Researcher: The target is a predicted nucleic acid-binding protein from Selenomonadales that contains a PIN domain.

Target sequence: MKIIDANVILRYLTNDVPDQAKRVEKLLEKVEAGDEDVFLPDIILADIIWILEGYYKQPRERIRDWITTLLSLRGLKFSDKNIALDALDIYVDKGIDWSDAFTASQMINRGIAEIYSFDKHFDRIANITRVEPLGDQA

Starting minibinder: RTRRERYLEKFARIAENLGGEALTRDQFDRLFEALFNGDAAAYERLANATEDPRAKRVLRDVWAATTILKERGSFDRQ

This is the structural model for those sequences.
């Protein structure tokens, strides 16, 4: 089993370097068939999404469809695909950045309702309560 | 094996990995037919008629993933 880096996935998704994109297509055919196992780390997925949105200017619905496609491949291993799939919907529907959407999905999956954060974006998520540290006022 | 049978095998794998157990047999079969025939209108009717939020999400995700894999040549046994 091998780690798959962000640039390999980005070649496939964007087709920006066609020769390399074709090589990755062949790899991912093996991954889909279960003939090759690759591991996608959480932090590499975050990098991919950040790059697709910020550099490649892709709309969030397109990013969701692309990441969903990767997660559908039998030989592509990830920490928890259901957490990621749920997070993609939060990311699209609430317009919250990926790290916050993924964190919210983890919280919901683990039954954790409260987060210490100064980031008001968490207020957009149902069933999550944002708590600011009170300091000496508690 | 026929083109349809190879397509069904890949479709079933994708569906399994995206939560396909949430689909009824009818939903599974109709999604497959829409995908196999490239019938986006049939997919839209199925999705709009599906009230269960989990099933609706699975229909969307399997449709999107299978369509992208077809466009990228991963289903190039047509």
């Amino acid at each position: 089993m091998k780690i798959i880096d962000a640039n390999v996935i980005l070649r496939y998704l964007t087709n920006d370097v066609p020769d390399q994109a074709k090589r990755v297509e062949k790899l991912l055919e093996k991954v889909e068939a279960g003939d090759e196992d690759v591991f996608l780390p959480d932090i590499i997925l975050a990098d991919i999404i950040w790059i697709l949105e910020g550099y490649y200017k892709q709309p969030r619905e397109r990013i969701r469809d692309w990441i969903t496609t990767l997660l559908s491949l039998r030989g592509l291993k990830f920490s928890d695909k259901n957490i990621a799939l749920d997070a993609l919907d939060i990311y699209v529907d609430k317009g919250i950045d990926w790290s916050d959407a993924f964190t919210a999905s983890q919280m919901i999956n683990r039954g954790i309702a409260e987060i210490y954060s100064f980031d008001k974006h968490f207020d957009r998520i149902a069933n999550i309560t944002r708590v600011e540290p009170l300091g000496d006022q508690a | 094996r026929t083109r349809r049978e190879r397509y069904l095998e890949k479709f079933a794998r994708i569906a399994e990995n995206l939560g396909g157990e949430a689909l009824t047999r009818d939903q599974f079969d109709r999604l497959f037919e829409a995908l196999f025939n490239g019938d986006a209108a049939a997919y839209e009717r199925l999705a709009n008629a599906t009230e269960d939020p989990r099933a609706k999400r699975v229909l969307r995700d399997v449709w999107a993933a299978t369509t992208i894999l077809k466009e990228r040549g991963s289903f190039d046994r047509q």

Modeller: All structures and changes in binding discussed here come from computation, not measurement.

Researcher: The first step makes R60M and D61N in the binder. R60 forms a salt bridge with target D89 and lies against the similarly charged R64, while D61 touches target T68. What happens?

Modeller: Predicted affinity decreases sharply against the starting design, our reference, and no reliable bound arrangement emerges. Losing the salt bridge may outweigh any relief from repulsion, though D61N could also contribute.

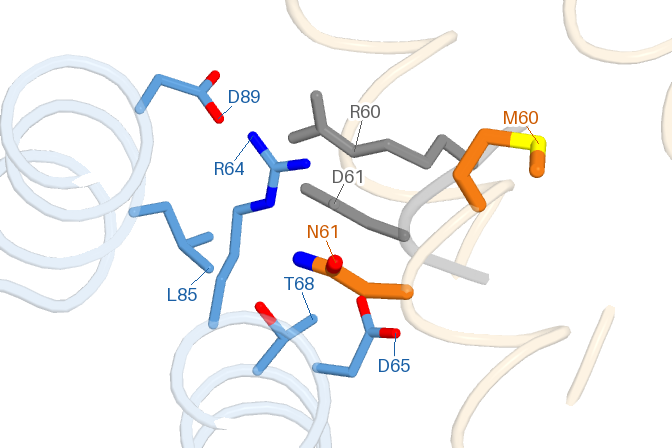
R60M and D61N overlaid on the reference pose near target R64, T68 and D89, with old side chains gray, new ones orange and target residues blue. Only one of the repeated predictions is pictured each time, with dashes for its possible hydrogen bonds; a bond that most other predictions lack is treated as absent in the text.

Researcher: What about L18T with A64N? Binder L18, in helix 1, rests on target T68, S72 and L85; A64, in helix 4, meets target D65.

Modeller: The pair is predicted to be highly damaging, leaving the binder's placement uncertain. Threonine probably covers less of the leucine's patch, and asparagine may crowd D65.

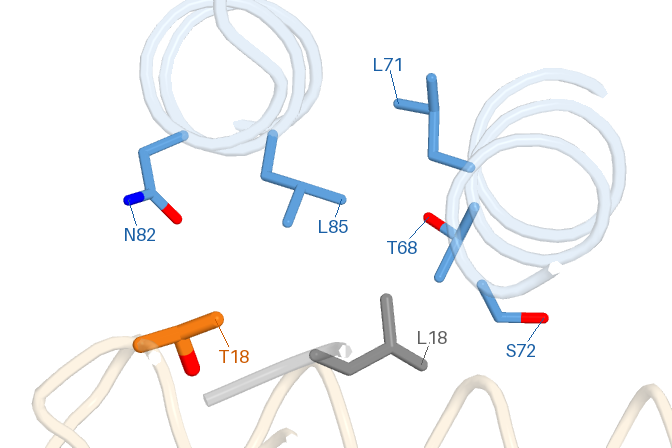
L18T overlaid on the reference pose near target T68, S72 and L85.

Researcher: And I68F with R72T? I68 contacts target D65, W66 and T69. R72 lies against target Y12 and hydrogen-bonds to the L13 backbone.

Modeller: Predicted affinity decreases greatly, and the new contacts cannot be trusted. Threonine likely lacks arginine's reach, while a rigid ring may fit poorly where isoleucine sits.

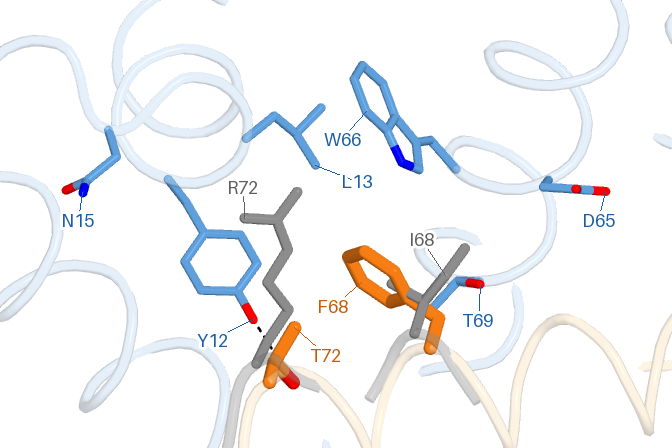
I68F and R72T with target Y12, L13, D65, W66 and T69.

Researcher: How do K10H and A65Y fare? K10 only grazes target E32, and A65 sits against target T69.

Modeller: They are predicted to be strongly deleterious, with no dependable pose. Tyrosine may be too bulky for the place where helix 4 meets T69, but its effect isn't isolated.

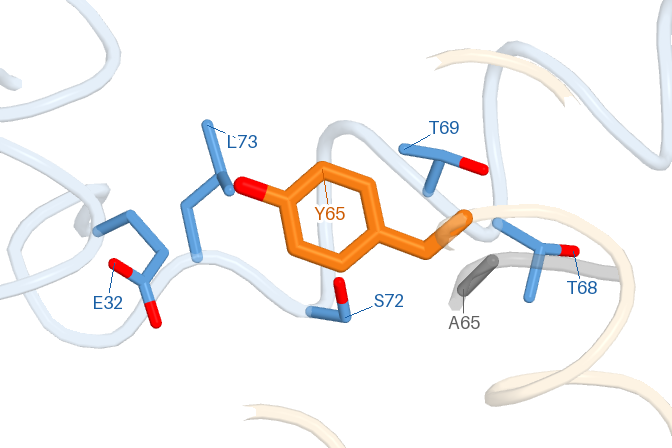
A65Y with target T68, T69, S72 and L73.

Researcher: Next come L18Y, at the leucine touching target T68, S72 and L85, and S74Q, at a loop serine brushing target Y12 and E29.

Modeller: A large decrease in predicted affinity follows, and the complex is uncertain. Tyrosine's size and hydroxyl may not suit the leucine's site; glutamine's role is unclear.

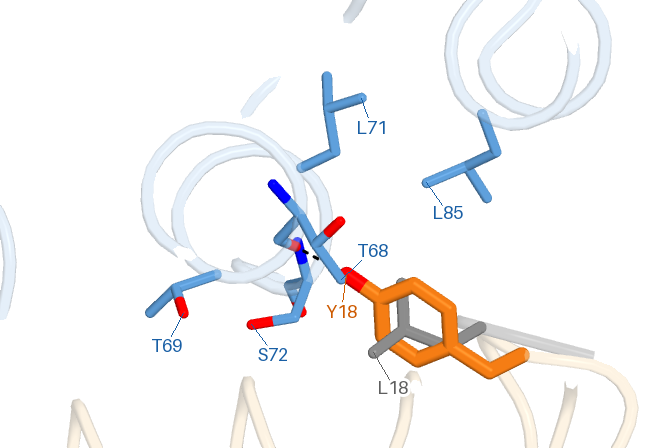
L18Y with target T68, S72 and L85.

Researcher: What of K10R and A65G, again at the light contact with target E32 and the alanine against target T69?

Modeller: This step is predicted to be severely damaging, and no convincing interface forms. Glycine removes the contacting methyl group and may loosen helix 4, although arginine could share the blame.

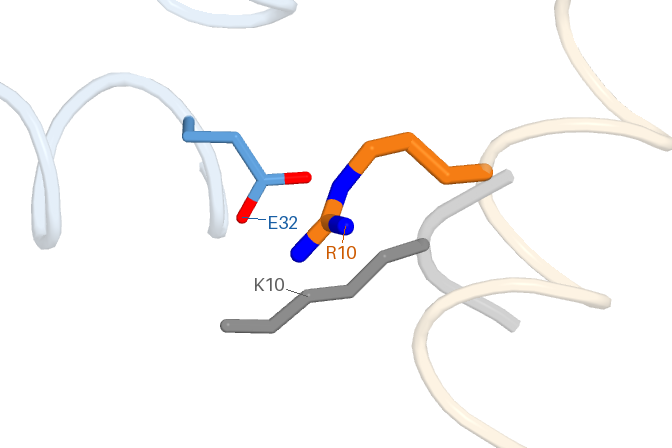
K10R overlaid on the reference pose near target E32.

Researcher: Suppose R60Y replaces the arginine bridging to target D89, and A64G the alanine touching target D65?

Modeller: Predicted affinity decreases steeply, without a settled binding mode. Tyrosine cannot supply the positive charge, and glycine plausibly costs both packing and helix stability.

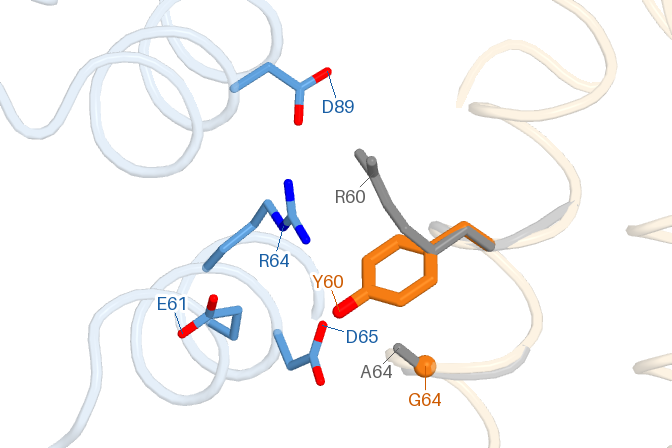
R60Y and A64G overlaid on the reference pose near target R64, D65 and D89.

Researcher: And R60Q with A64H, at those same contacts with target D89 and D65?

Modeller: These mutations are predicted to be very deleterious, and the pose is again unreliable. Glutamine is polar but uncharged, so the missing salt bridge is a recurring suspect. Histidine may also be cramped.

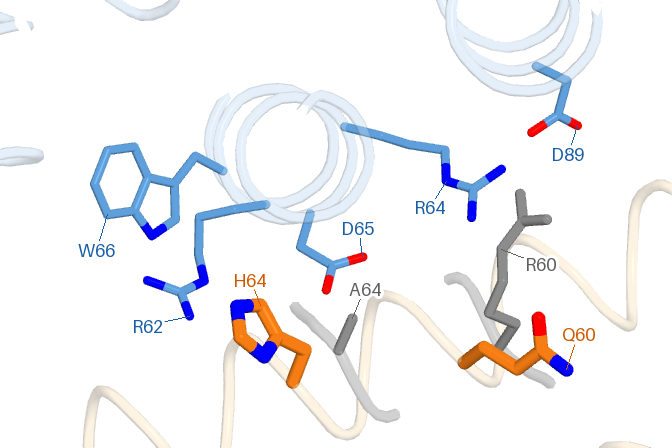
R60Q and A64H overlaid on the reference pose near target R64, D65 and D89.

Researcher: D29E and L35F change binder helix 2, where neither original residue touches the target consistently. What follows?

Modeller: Predicted affinity increases, and this becomes the reference. Neither new residue makes a lasting target contact, but binder K10 gains salt bridges to target E29 and E32, and binder S74 hydrogen-bonds to target E29. The binder's fold may adjust subtly; the contacts don't show how, or which mutation matters.

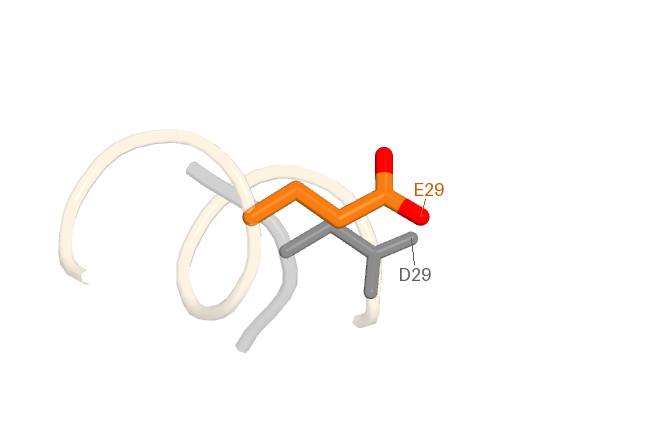
D29E, with no target residue near enough to draw.

Researcher: What about adding D61K and A65D, where the current residues touch target T68 and T69, respectively?

Modeller: The combination is predicted to be highly damaging, with no trustworthy placement. Aspartate may bury a charge against T69, while the charge reversal puts lysine near binder R57 and R60, possibly causing repulsion.

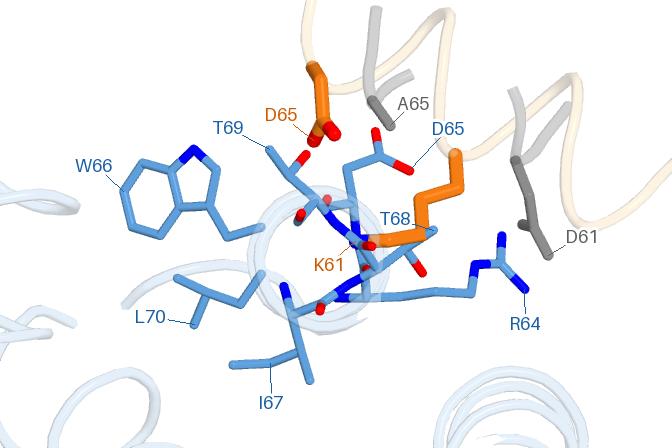
D61K and A65D overlaid on the reference pose near target D65, T68 and T69.

Researcher: Next are R25D and R77M. R25, in helix 2, has no persistent target contact; R77, in a loop, leans on target E29.

Modeller: Together they are predicted to be advantageous, and both join the reference. Methionine keeps the E29 contact, so that contact apparently needs no positive charge. The contacts alone don't explain the gain.

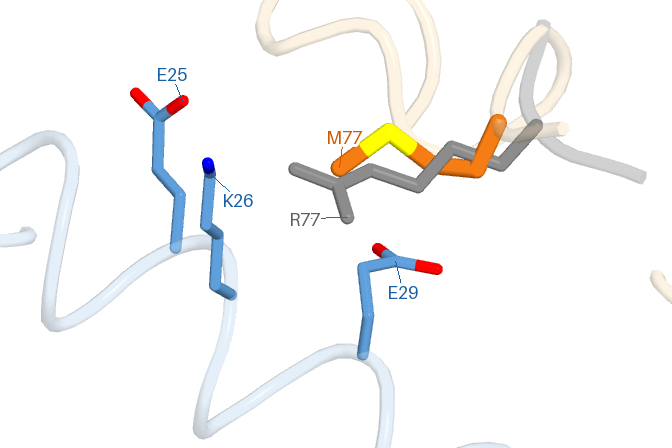
R77M with target E25, K26 and E29.

Researcher: How about R60S with R72K? R60 still pairs with target D89. R72 now rests on target Y12, hydrogen-bonds to the Y12 and L13 backbones, and forms a salt bridge with E25.

Modeller: Predicted affinity decreases. Serine makes no stable contact, and lysine keeps the Y12 interactions but loses L13 and E25, although binder I14 gains contact with target E32. Both lost salt bridges probably matter, and lysine seems unable to reproduce the bonding of arginine's broad guanidinium group.

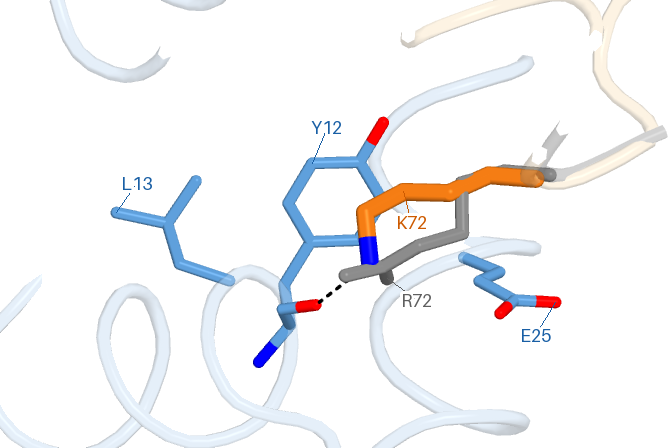
R72K with target Y12, L13 and E25.

Researcher: And A64L with S74P? The alanine meets target D65, and the serine hydrogen-bonds to target E29.

Modeller: They are predicted to be strongly deleterious. Leucine still touches D65, and proline contacts target L28 and E29 without the hydrogen bond. Binder R13 and I14 gain packing, but the K10 bridge to target E29, the R72 bridge to target E25 and the M77 contact disappear. Proline may reshape the loop, or leucine may displace helix 4.

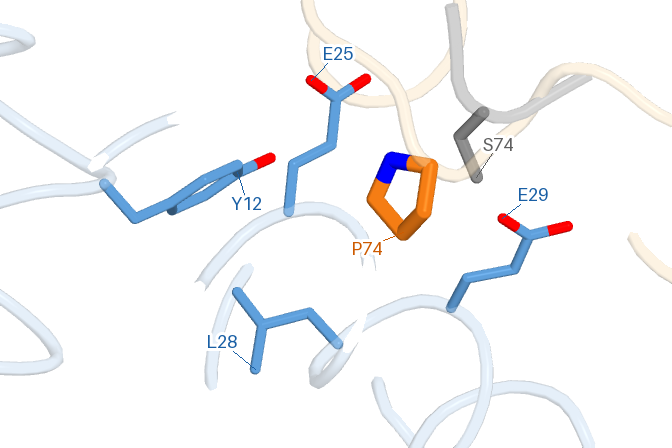
S74P with target Y12, E25, L28 and E29.

Researcher: What do L18V and R72G do? L18 spans target T68, S72 and L85, while R72 engages target Y12, L13 and E25.

Modeller: Predicted affinity decreases greatly. Valine reaches only S72, and glycine merely skims target E25 and E29. Binder N17 loses its hydrogen bond to the target S72 backbone, though binder R13 gains contact with target R74. Both replacements look too short for their sites.

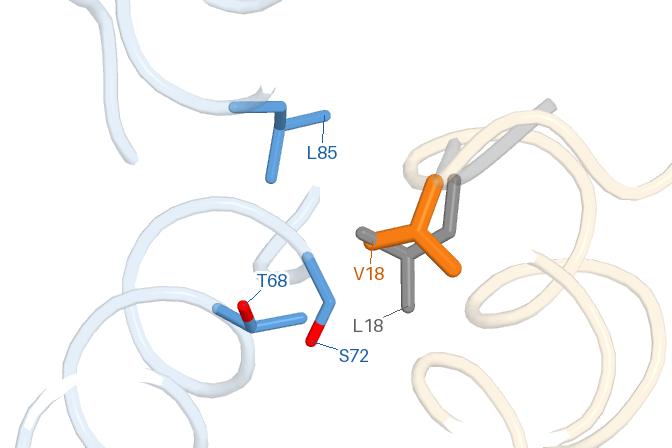
L18V with target T68, S72 and L85.

Researcher: Consider K10R with M77K. K10 bridges target E29 and E32, and M77 touches that same E29.

Modeller: This pair is predicted to be damaging. R10 keeps only E32. K77 forms salt bridges with target E25 and E29, but binder R72 loses its E25 bridge and S74 its E29 hydrogen bond. The new lysine may compete for glutamates that already have partners.

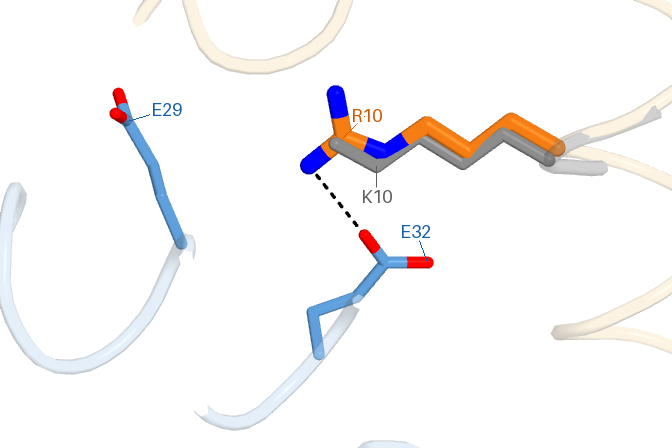
K10R with target E29 and E32.

Researcher: What about R60I and A65P, at the salt bridge to target D89 and the contact with target T69?

Modeller: Predicted affinity decreases sharply, and no credible pose remains. Proline lacks the backbone hydrogen needed for helical bonding and probably distorts helix 4, while isoleucine cannot pair with D89.

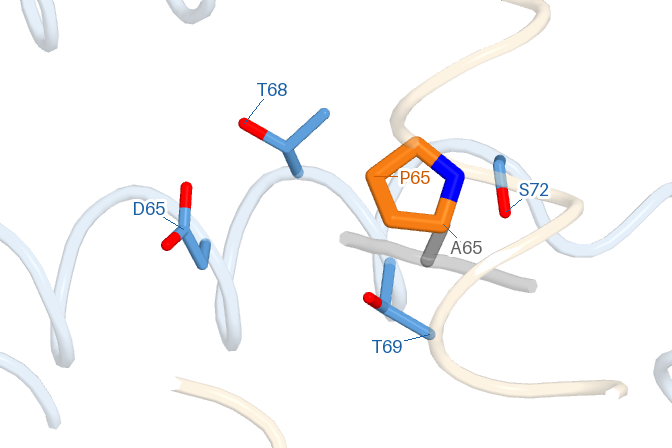
A65P overlaid on the reference pose near target T68 and T69.

Researcher: And R72H with S74D? R72 holds target Y12, L13 and E25, and S74 hydrogen-bonds to target E29.

Modeller: The step is predicted to be severely deleterious. Histidine keeps the Y12 interactions and touches E25, but loses the salt bridge and the L13 bond. Aspartate sits near target E29 and E32, likely repelling them, and binder K10 loses its E29 bridge.

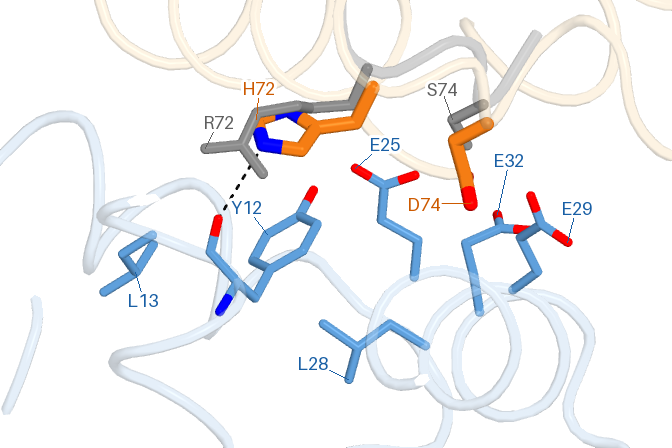
R72H and S74D with target Y12, L13, E25, E29 and E32.

Researcher: Which design is best overall?

Modeller: The one carrying R25D, D29E, L35F and R77M. Its predicted binding is far better than the starting design's, and its interface is modelled with confidence.

Final sequence: RTRRERYLEKFARIAENLGGEALTDDQFERLFEAFFNGDAAAYERLANATEDPRAKRVLRDVWAATTILKERGSFDMQ

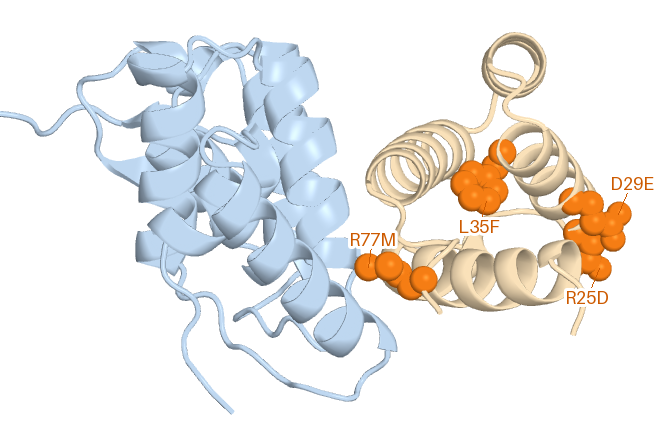
The final complex, with the target pale blue, the binder pale orange and side chains that differ from the start as orange spheres.

Researcher: What does this target want from a binder?

Modeller: Mutations come in pairs here, so single-position preferences are inferences. On helix 4, the predictions favor R57 and R60 facing the target's acidic D86 and D89 patch, D61 against T68, and small alanines at 64 and 65 against D65 and T69. Aliphatic I68 and L69 cover the target surface around T69. On helix 1, they favor leucine at 18 spanning target T68, S72 and L85, N17 bonding to the target backbone, and positive K10 and R13 beside target E32.

Around target Y12, E25 and E29, they favor arginine at binder position 72, a hydrogen-bonding serine at 74 and uncharged methionine at 77. Changes away from the interface, as in helix 2, may also help. They disfavor designs that replace R60 or R72, alter L18, put glycine, proline, bulk or charge in place of the contacting alanines, place proline or an acid at 74, or add a lysine competing for occupied glutamates.